The target is a FecR family protein from Alcaligenes xylosoxydans xylosoxydans.

Target sequence: MDMNTQTSIALRSEQPGALRVELIAGEAAFDGQSSSAALTVVAGRGSAEARGARFELRNLDGTVCVTCLSGSVRVALGNGATVLGPNQRLFYDRRGLGAVQQIDPAETSAWRQGSLVFRNTPLAEVVAEINRYRRGRVVLLDGARGASALSGRFEIRDTDKVLVQIEKAFGLSATHLPGNVVVLA

Starting binder sequence: DYHGYHPNPNFTKKQREATELAVFFHLAYARELEERKKRGESEEELEKFEKEHEKEFDKILEKAYKIFAQ

Backbone model:
């Protein structure tokens, strides 16, 4: 189990063949490849359960990202559940389970290193990705410029550098508002 | 009136007005949020207020998106 420096985790229970932990905050990677035990990770209002899988979770203020690297991971929230296969990801929060997304293995590797990598990525998608890792929200009002592409590597914890590049590359202005809200227009 | 808002000089009048509405609506929310914190409202009350703001803010943003798409 790998954790970053801002991660809080608690052991919830341990029984033969079953381990239950809670990811209270931060990011953690779980590697069950050498174990037959079921692992359940509780985060926010939902959970991820796997046996023999490699997967990662991030809990930022109750928005949870679950990424499956190998095997399969069952993600449950309330009465809903879905299964992630390799290189699949979803987000959930108190509003529900998001859609299953396919991710580029290169992006998966960069994520583990705390990076976001954009390769000729439409601006609308760049803003959507920033919003998954950031407290507060970035609002892109000029949708016509959303088709223009951005390339670069950025630290997940410093998404404001992405905003600077967007301003320079697309001639947009970023207005920073209380609550970490940014309006790009 | 507002903190650091600098309108894009290339905006049409409608684009500027839509952007200003979104900015000013959020600033008014932020001012009211601070007042509620000073009055000692609970985390649950503040979260409800934040959720209500997000819903109305999304409506304002939807109108702005349509203006920028013209």
């Amino acid at each position: 189990m790998d954790m970053n420096t801002q991660t809080s985790i608690a052991l919830r229970s341990e029984q033969p063949g079953a381990l239950r932990v809670e990811l209270i905050a931060g990011e953690a990677a779980f590697d069950g490849q050498s174990s037959s035990a079921a692992l359940t990770v509780v985060a926010g209002r939902g959970s991820a359960e796997a046996r023999g899988a490699r997967f990662e979770l991030r809990n930022l203020d109750g928005t949870v990202c679950v990424t499956c690297l190998s095997g399969s991971v069952r993600v449950a929230l309330g009465n809903g559940a879905t299964v992630l296969g390799p290189n699949q990801r979803l987000f959930y929060d108190r509003r529900g389970l998001g859609a299953v997304q396919q991710i580029d293995p290169a992006e998966t590797s960069a994520w583990r290193q705390g990076s976001l990598v954009f390769r000729n990525t439409p601006l609308a998608e760049v803003v959507a990705e920033i919003n998954r890792y950031r407290r507060g929200r970035v609002v892109l009002l000029d949708g016509a410029r959303g088709a223009s592409a951005l390339s670069g590597r950025f630290e997940i914890r410093d998404t404001d550098k992405v905003l600077v590049q967007i301003e320079k590359a697309f001639g947009l202005s970023a207005t920073h508002l209380p609550g970490n809200v940014v309006v790009l227009a | 009136d507002y903190h650091g808002y600098h309108p894009n000089p290339n905006f049409t009048k409608k684009q500027r007005e839509a952007t200003e509405l979104a900015v000013f609506f959020h600033l008014a929310y932020a001012r009211e949020l601070e007042e509620r914190k000073k009055r000692g409202e609970s985390e649950e009350e503040l979260e409800k207020f934040e959720k209500e703001h997000e819903k109305e803010f999304d409506k304002i943003l939807e109108k702005a998106y349509k203006i920028f798409a013209q």

All structures and binding changes here come from computer predictions for each variant, and none was measured.

## Candidate 1: positions 19 and 65

The first candidate changed the starting design, our initial reference, by T to D at position 19 and Y to F at position 65. Both old residues rested against the target's L141, and Y65 also touched V139. Predicted binding was far weaker, with no reliable pose. Placing a charged aspartate beside a leucine may have been costly, though the lost tyrosine hydroxyl could also have mattered.

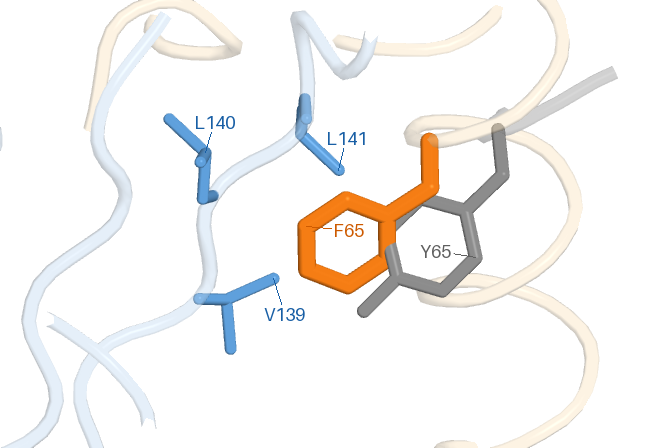
Y to F at position 65, overlaid on the reference pose near V139, L140 and L141, with the old side chain gray, the new one orange and target residues blue. In every panel, a dashed line is a polar contact in that particular model; some don't hold up in repeat predictions, and the text doesn't count them.

## Candidate 2: positions 5, 11 and 47

Next came Y to W at position 5, F to Y at position 11 and E to L at position 47. Y5 lay against the target's T175 and F11 against A185, while E47 had no regular partner. The edits were predicted to be tolerated, and the reference stayed. W5 kept its contact, Y11 added hydrogen bonds to the target's D142 and A185 backbone, and L47 grazed R94 and R95. New salt bridges also reached those arginines, but the binder's Y65 left V139. Extra polar contacts brought no net gain.

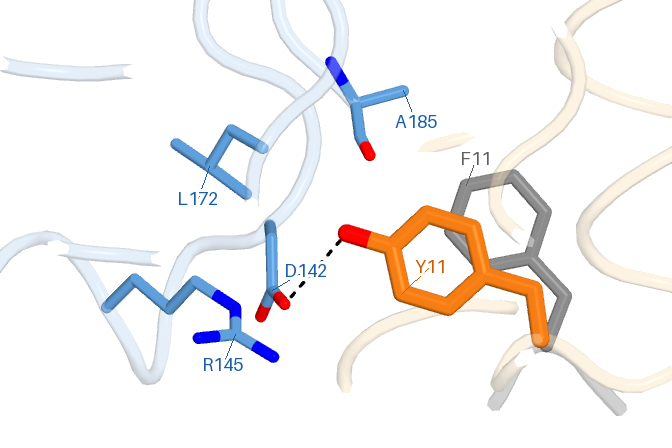
F to Y at position 11, with the target's D142, R145, L172 and A185.

## Candidate 3: positions 3 and 68

This candidate paired H to Q at position 3 with F to K at position 68. H3 only brushed the target's H176, whereas F68 covered L141, D142 and A185. Predicted affinity was much lower, and no dependable complex emerged. Replacing a well-packed ring with a flexible, charged lysine seems the likelier cause.

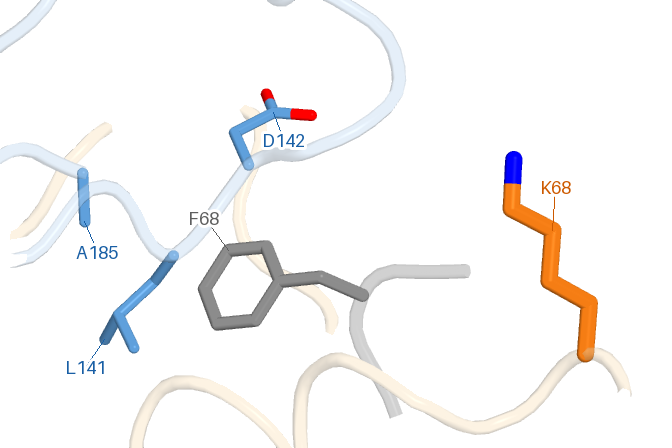
F to K at position 68, overlaid on the reference pose beside the target's L141, D142 and A185.

## Candidate 4: positions 8, 26 and 68

The edits were N to W at position 8, H to L at position 26 and F to H at position 68. N8 hydrogen-bonded to the target backbone at G171 and A185. H26 bonded to the backbone of P178 and leaned on L177 and V181, and F68 sat over L141, D142 and A185. The candidate was predicted to bind far worse and could not be placed confidently. Every edit disturbed an existing contact, so the blame cannot be assigned.

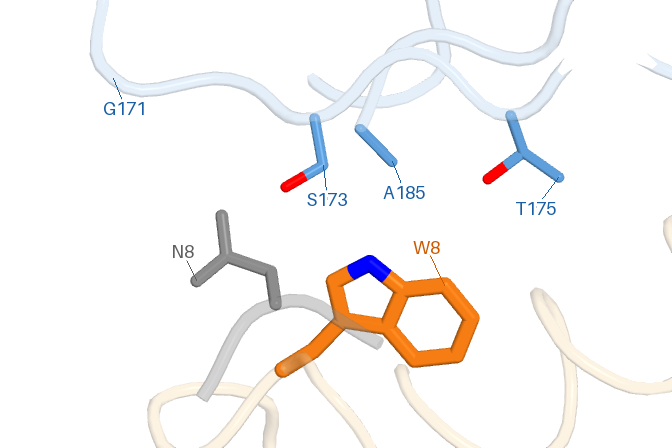
N to W at position 8, overlaid on the reference pose near the target's G171, S173, T175 and A185.

## Candidate 5: positions 23 and 24

In the first helix came V to I at position 23 and F to Y at position 24. V23 scarcely reached the target's L177, and F24 had no lasting contact. Predicted binding was stronger, making this the new reference. I23 packed against the target's T175 and L177, while Y24 stayed out of contact and the binder's N8 lost its bond to A185. Isoleucine's extra carbon plausibly filled a small gap, although the edits were not tested separately.

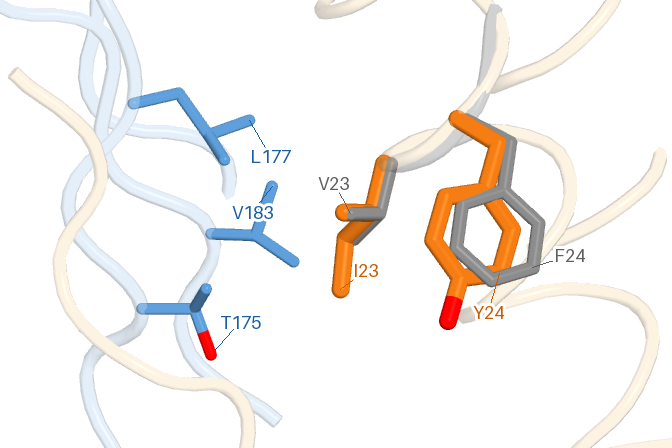
V to I at position 23 and F to Y at position 24, with the target's T175, L177 and V183.

## Candidate 6: positions 26 and 27

Here the edits were H to V at position 26 and L to F at position 27. Both old residues touched the target's L177, with H26 also meeting V181 and bonding to P178, and L27 resting on P178. Predicted affinity was lower. The packing partners remained, and the binder's E54 gained a salt bridge to R137, but valine's side chain cannot hydrogen-bond. That missing bond may have contributed.

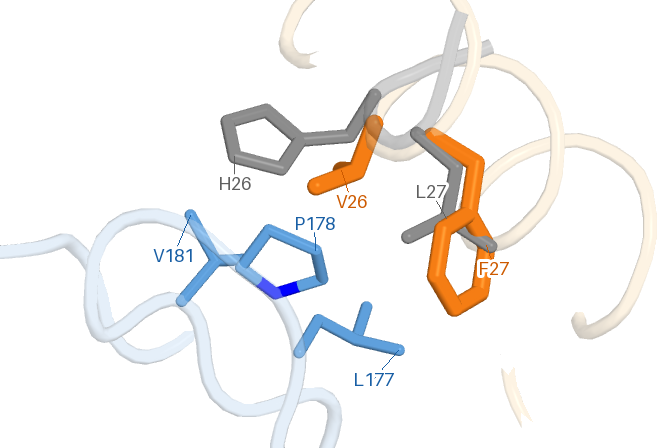
H to V at position 26 and L to F at position 27 near the target's L177, P178 and V181, with the old binder overlaid on the new pose.

## Candidate 7: positions 2 and 65

This candidate combined Y to Q at position 2 with Y to T at position 65. In the reference, Y2 lay along the target's T175 and L177, and Y65 now only skimmed L141. Predicted binding was essentially unchanged, so neither edit was kept. Q2 made no steady contact, but T65 and the binder's A64 settled against L141, perhaps offsetting the loss.

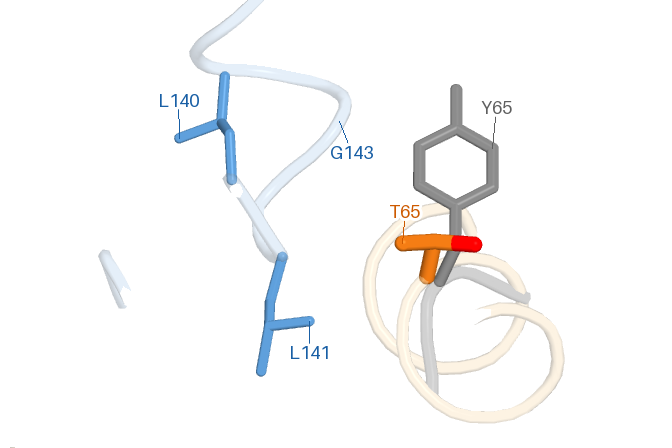
Y to T at position 65, with the target's L140, L141 and G143.

## Candidate 8: positions 19 and 26

Next were T to I at position 19, which touched the target's L141, and H to Y at position 26, which met L177, V181 and the P178 backbone. The pair was predicted to be very damaging. Yet I19 added the target's V183, and Y26 kept the hydrogen bond and added packing on P178. The binder's A64 and F68 also gained contacts, while its L27 lost L177. The contacts do not readily explain so large a drop.

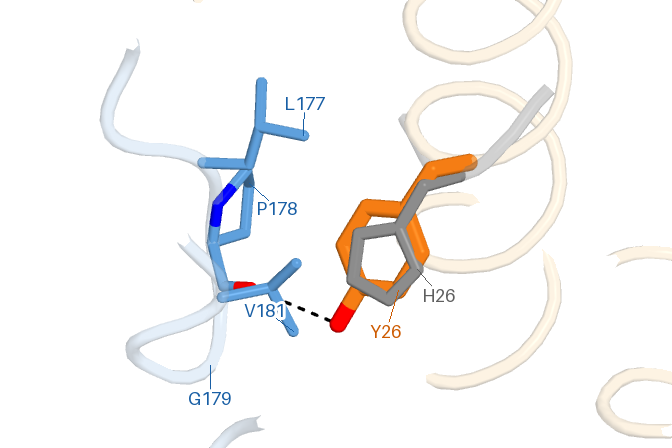
H to Y at position 26 near the target's L177, P178, G179 and V181, with the old binder overlaid on the new pose.

## Candidate 9: positions 26 and 30

This candidate carried H to F at position 26 and A to V at position 30. The histidine bonded to the target's P178 beside L177 and V181, and the alanine sat against that same proline. Predicted affinity fell sharply. Both replacements kept their packing partners, but the hydrogen bond vanished. Larger side chains may also have fitted poorly around the rigid proline.

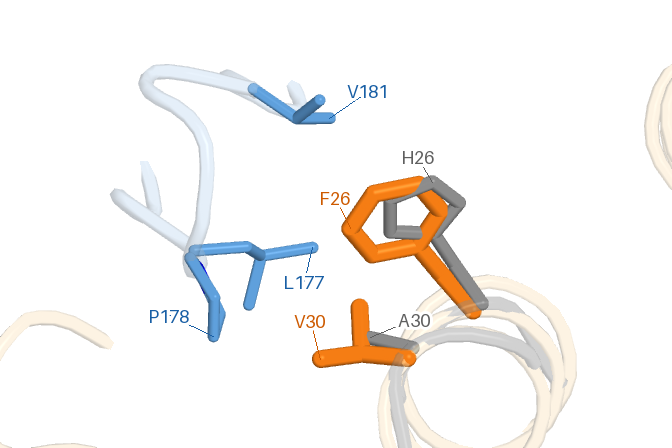
H to F at position 26 and A to V at position 30 near the target's L177, P178 and V181, with the old binder overlaid on the new pose.

## Candidate 10: positions 2, 26 and 61

The edits were Y to T at position 2, H to W at position 26 and L to F at position 61. Y2 touched the target's T175 and L177, H26 held its place at L177, P178 and V181, and L61 rested on V139. Predicted binding was much weaker, without a trustworthy pose. Crowding from the larger rings is one possible explanation.

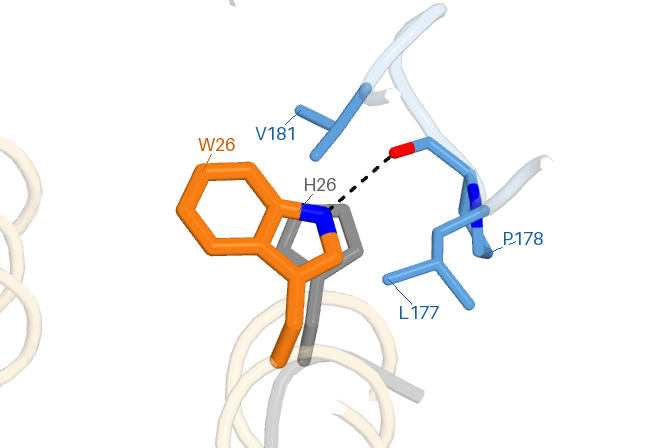
H to W at position 26, with the target's L177, P178 and V181.

## Candidate 11: positions 3, 13 and 51

This set comprised H to Q at position 3, K to P at position 13 and K to R at position 51. H3 now packed on the target's H176, with a hydrogen bond between their backbones, while neither lysine had a steady partner. The combination was predicted to be advantageous and became the reference. None of the new residues held a steady target contact, leaving the gain unexplained. Proline near the start of the first helix might have steadied the binder's fold.

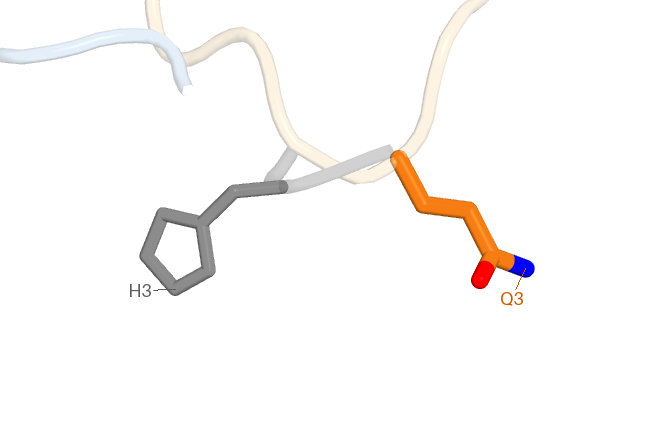
H to Q at position 3, with the old binder overlaid on the new pose and no target residue close enough to draw.

## Candidate 12: positions 26 and 27

H to Y at position 26 was now paired with L to F at position 27. The old residues clasped the target's L177 and P178, and H26 also touched V181. The candidate was predicted to bind much worse. Y26 packed without the hydrogen bond, F27 lost L177, and the binder's Y2 came away from T175, H176 and L177. The added bulk may have displaced the binder from this strand.

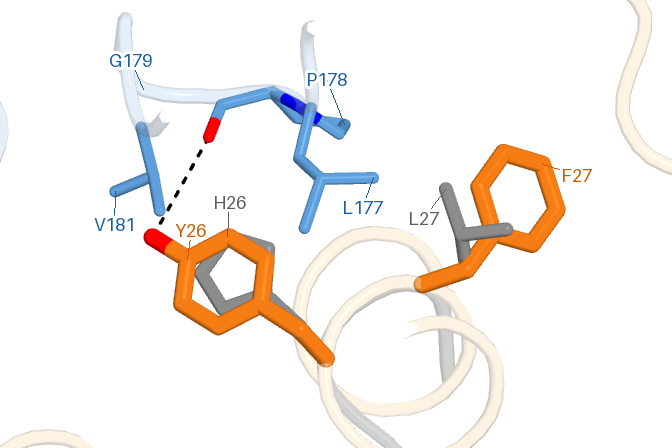
H to Y at position 26 and L to F at position 27, with the target's L177, P178, G179 and V181.

## Candidate 13: positions 2, 19 and 57

The edits were Y to H at position 2, T to W at position 19 and F to L at position 57. Y2 lay on the target's T175 and L177 and bonded to the H176 backbone, T19 touched L141, and F57 touched V181. Predicted binding was weaker. H2 lost steady contact, W19 moved to T175, and L57 merely grazed R137. The binder's Y5 picked up L177, apparently too little to compensate.

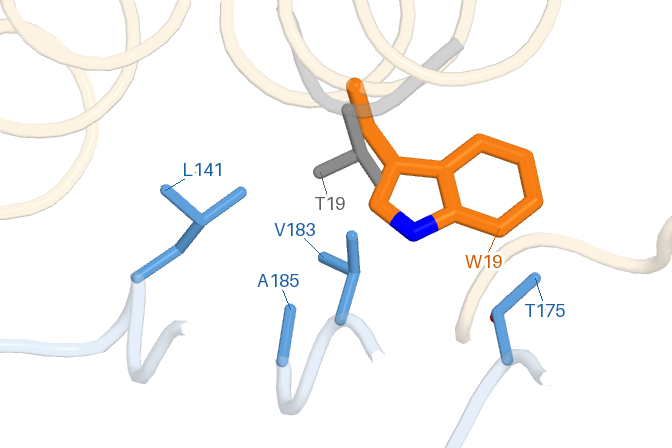
T to W at position 19, with the target's L141, T175, V183 and A185.

## Candidate 14: positions 23 and 27

Next came I to F at position 23 and L to V at position 27. Both old residues met the target's L177, with I23 also on T175 and L27 on P178. Predicted affinity was far lower. F23 lost T175, V27 lost L177, and the binder's T19 left L141. All these side chains are hydrophobic, which suggests that shape mattered here.

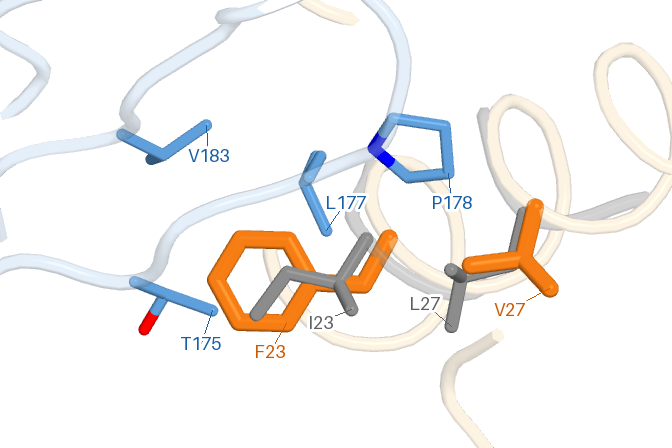
I to F at position 23 and L to V at position 27, with the target's T175, L177, P178 and V183.

## Candidate 15: positions 2, 30 and 65

This candidate made the edits Y to W at position 2, A to L at position 30 and Y to R at position 65. Y2 ran along the target's T175 to L177, A30 touched P178, and Y65 touched V139 and L141. Together they were predicted to be severely damaging. W2 kept the H176 bond but traded T175 for P178, L30 stayed on P178, and R65 bonded to the L140 backbone while touching L141. The binder's I23 lost T175 and its L27 lost L177, perhaps because bulk around the proline pushed the helix aside.

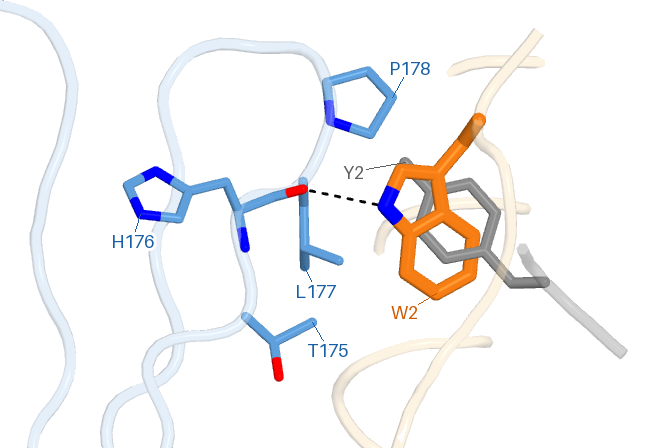
Y to W at position 2 near the target's T175, H176, L177 and P178, with the old binder overlaid on the new pose.

## Candidate 16: positions 17 and 21

The edits were E to K at position 17 and L to K at position 21, neither of which regularly met the target. Predicted affinity held about level, and the reference stood. The lysines also stayed clear of the target, probably explaining why the added positive charge mattered little.

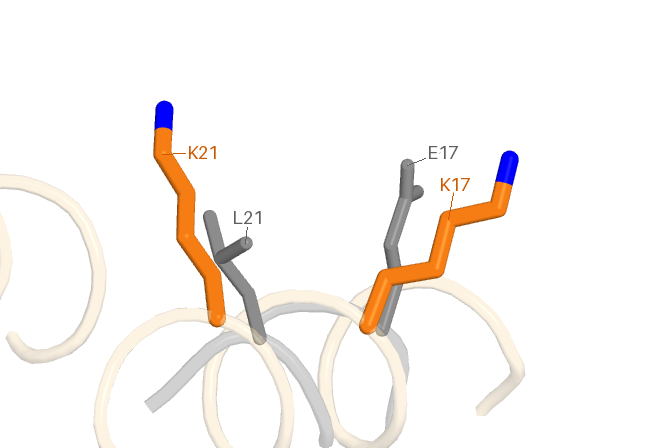
E to K at position 17 and L to K at position 21, with no target residue close enough to draw.

## Candidate 17: positions 19, 23 and 44

This candidate combined T to Y at position 19, I to V at position 23 and E to D at position 44. T19 touched the target's L141, I23 touched T175 and L177, and E44 had no steady partner. It was predicted to bind worse. Y19 left L141 for V183, A185 and a hydrogen bond to T175, while V23 barely reached its partners. D44 stayed out of contact, and the binder's E47 met R94. The result fits the idea that isoleucine's reach helped, though Y19 may share the blame.

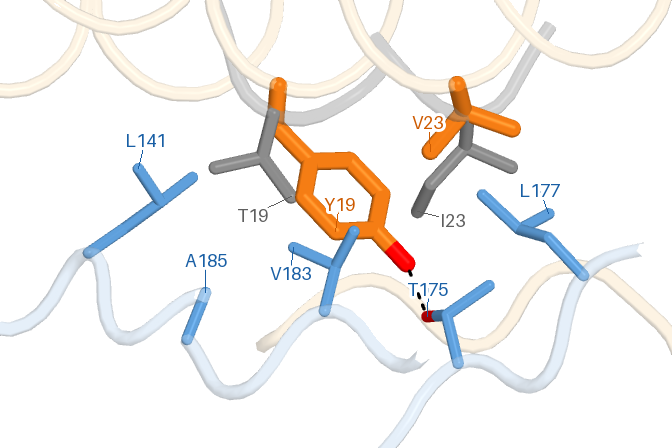
T to Y at position 19 and I to V at position 23, with the target's L141, T175, L177, V183 and A185.

## Candidate 18: positions 49 and 61

In the second helix came F to L at position 49, which had no steady target contact, and L to V at position 61, which rested on the target's V139. Predicted binding was stronger, and both edits were kept. L49 remained out of contact, while V61 touched V139 and L141. The binder's F57 also gained V139, and its Y65 gained L140 and D142. The shorter valine may have let the helix nestle closer, although L49 could have helped indirectly.

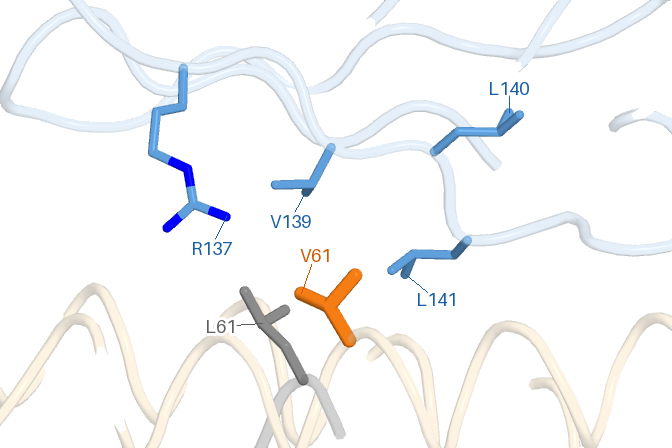
L to V at position 61, with the target's R137, V139, L140 and L141.

## The resulting design

Candidate 18 was the best overall, carrying the edits of candidates 5 and 11 along with its own. It was predicted to bind far better than the start, with a confidently modelled interface.

Final binder sequence: DYQGYHPNPNFTPKQREATELAIYFHLAYARELEERKKRGESEEELEKLEREHEKEFDKIVEKAYKIFAQ

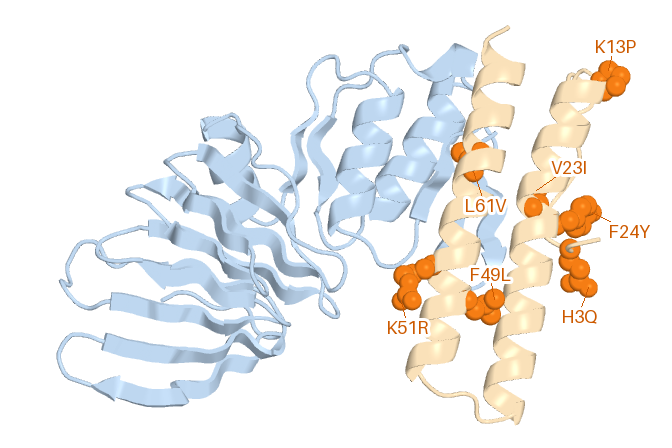
The final complex, with the target pale blue, the binder pale orange and side chains that differ from the start as orange spheres.

## What this target wants

The predictions favor closely fitted, mostly nonpolar packing on two stretches of the target. Along T175 to V181, they favor histidine at binder position 26, packing on L177 and V181 while bonding to the P178 backbone. Every candidate that replaced it fared worse, though always with other edits. Beside it, L27 and a small A30 suited P178. Isoleucine was favored at position 23, although its packing was no longer prominent in the final model. Y2 added contacts but could be spared in one combination.

Along the target's V139 to G143, the predictions favor a compact T19 and V61 and aromatic F57 and F68, supported by A64 and A69. Position 65 accepted tyrosine or, in one pairing, threonine. At the edges, the binder's D58 formed a salt bridge with the target's R137, and its F11 covered A185.

The predictions argue against bulkier residues at binder positions 19, 23, 26, 27 and 30, and against new charges beside the target's L141. Because edits came in groups, these are patterns across candidates, and extra contacts alone were no guarantee of stronger predicted binding.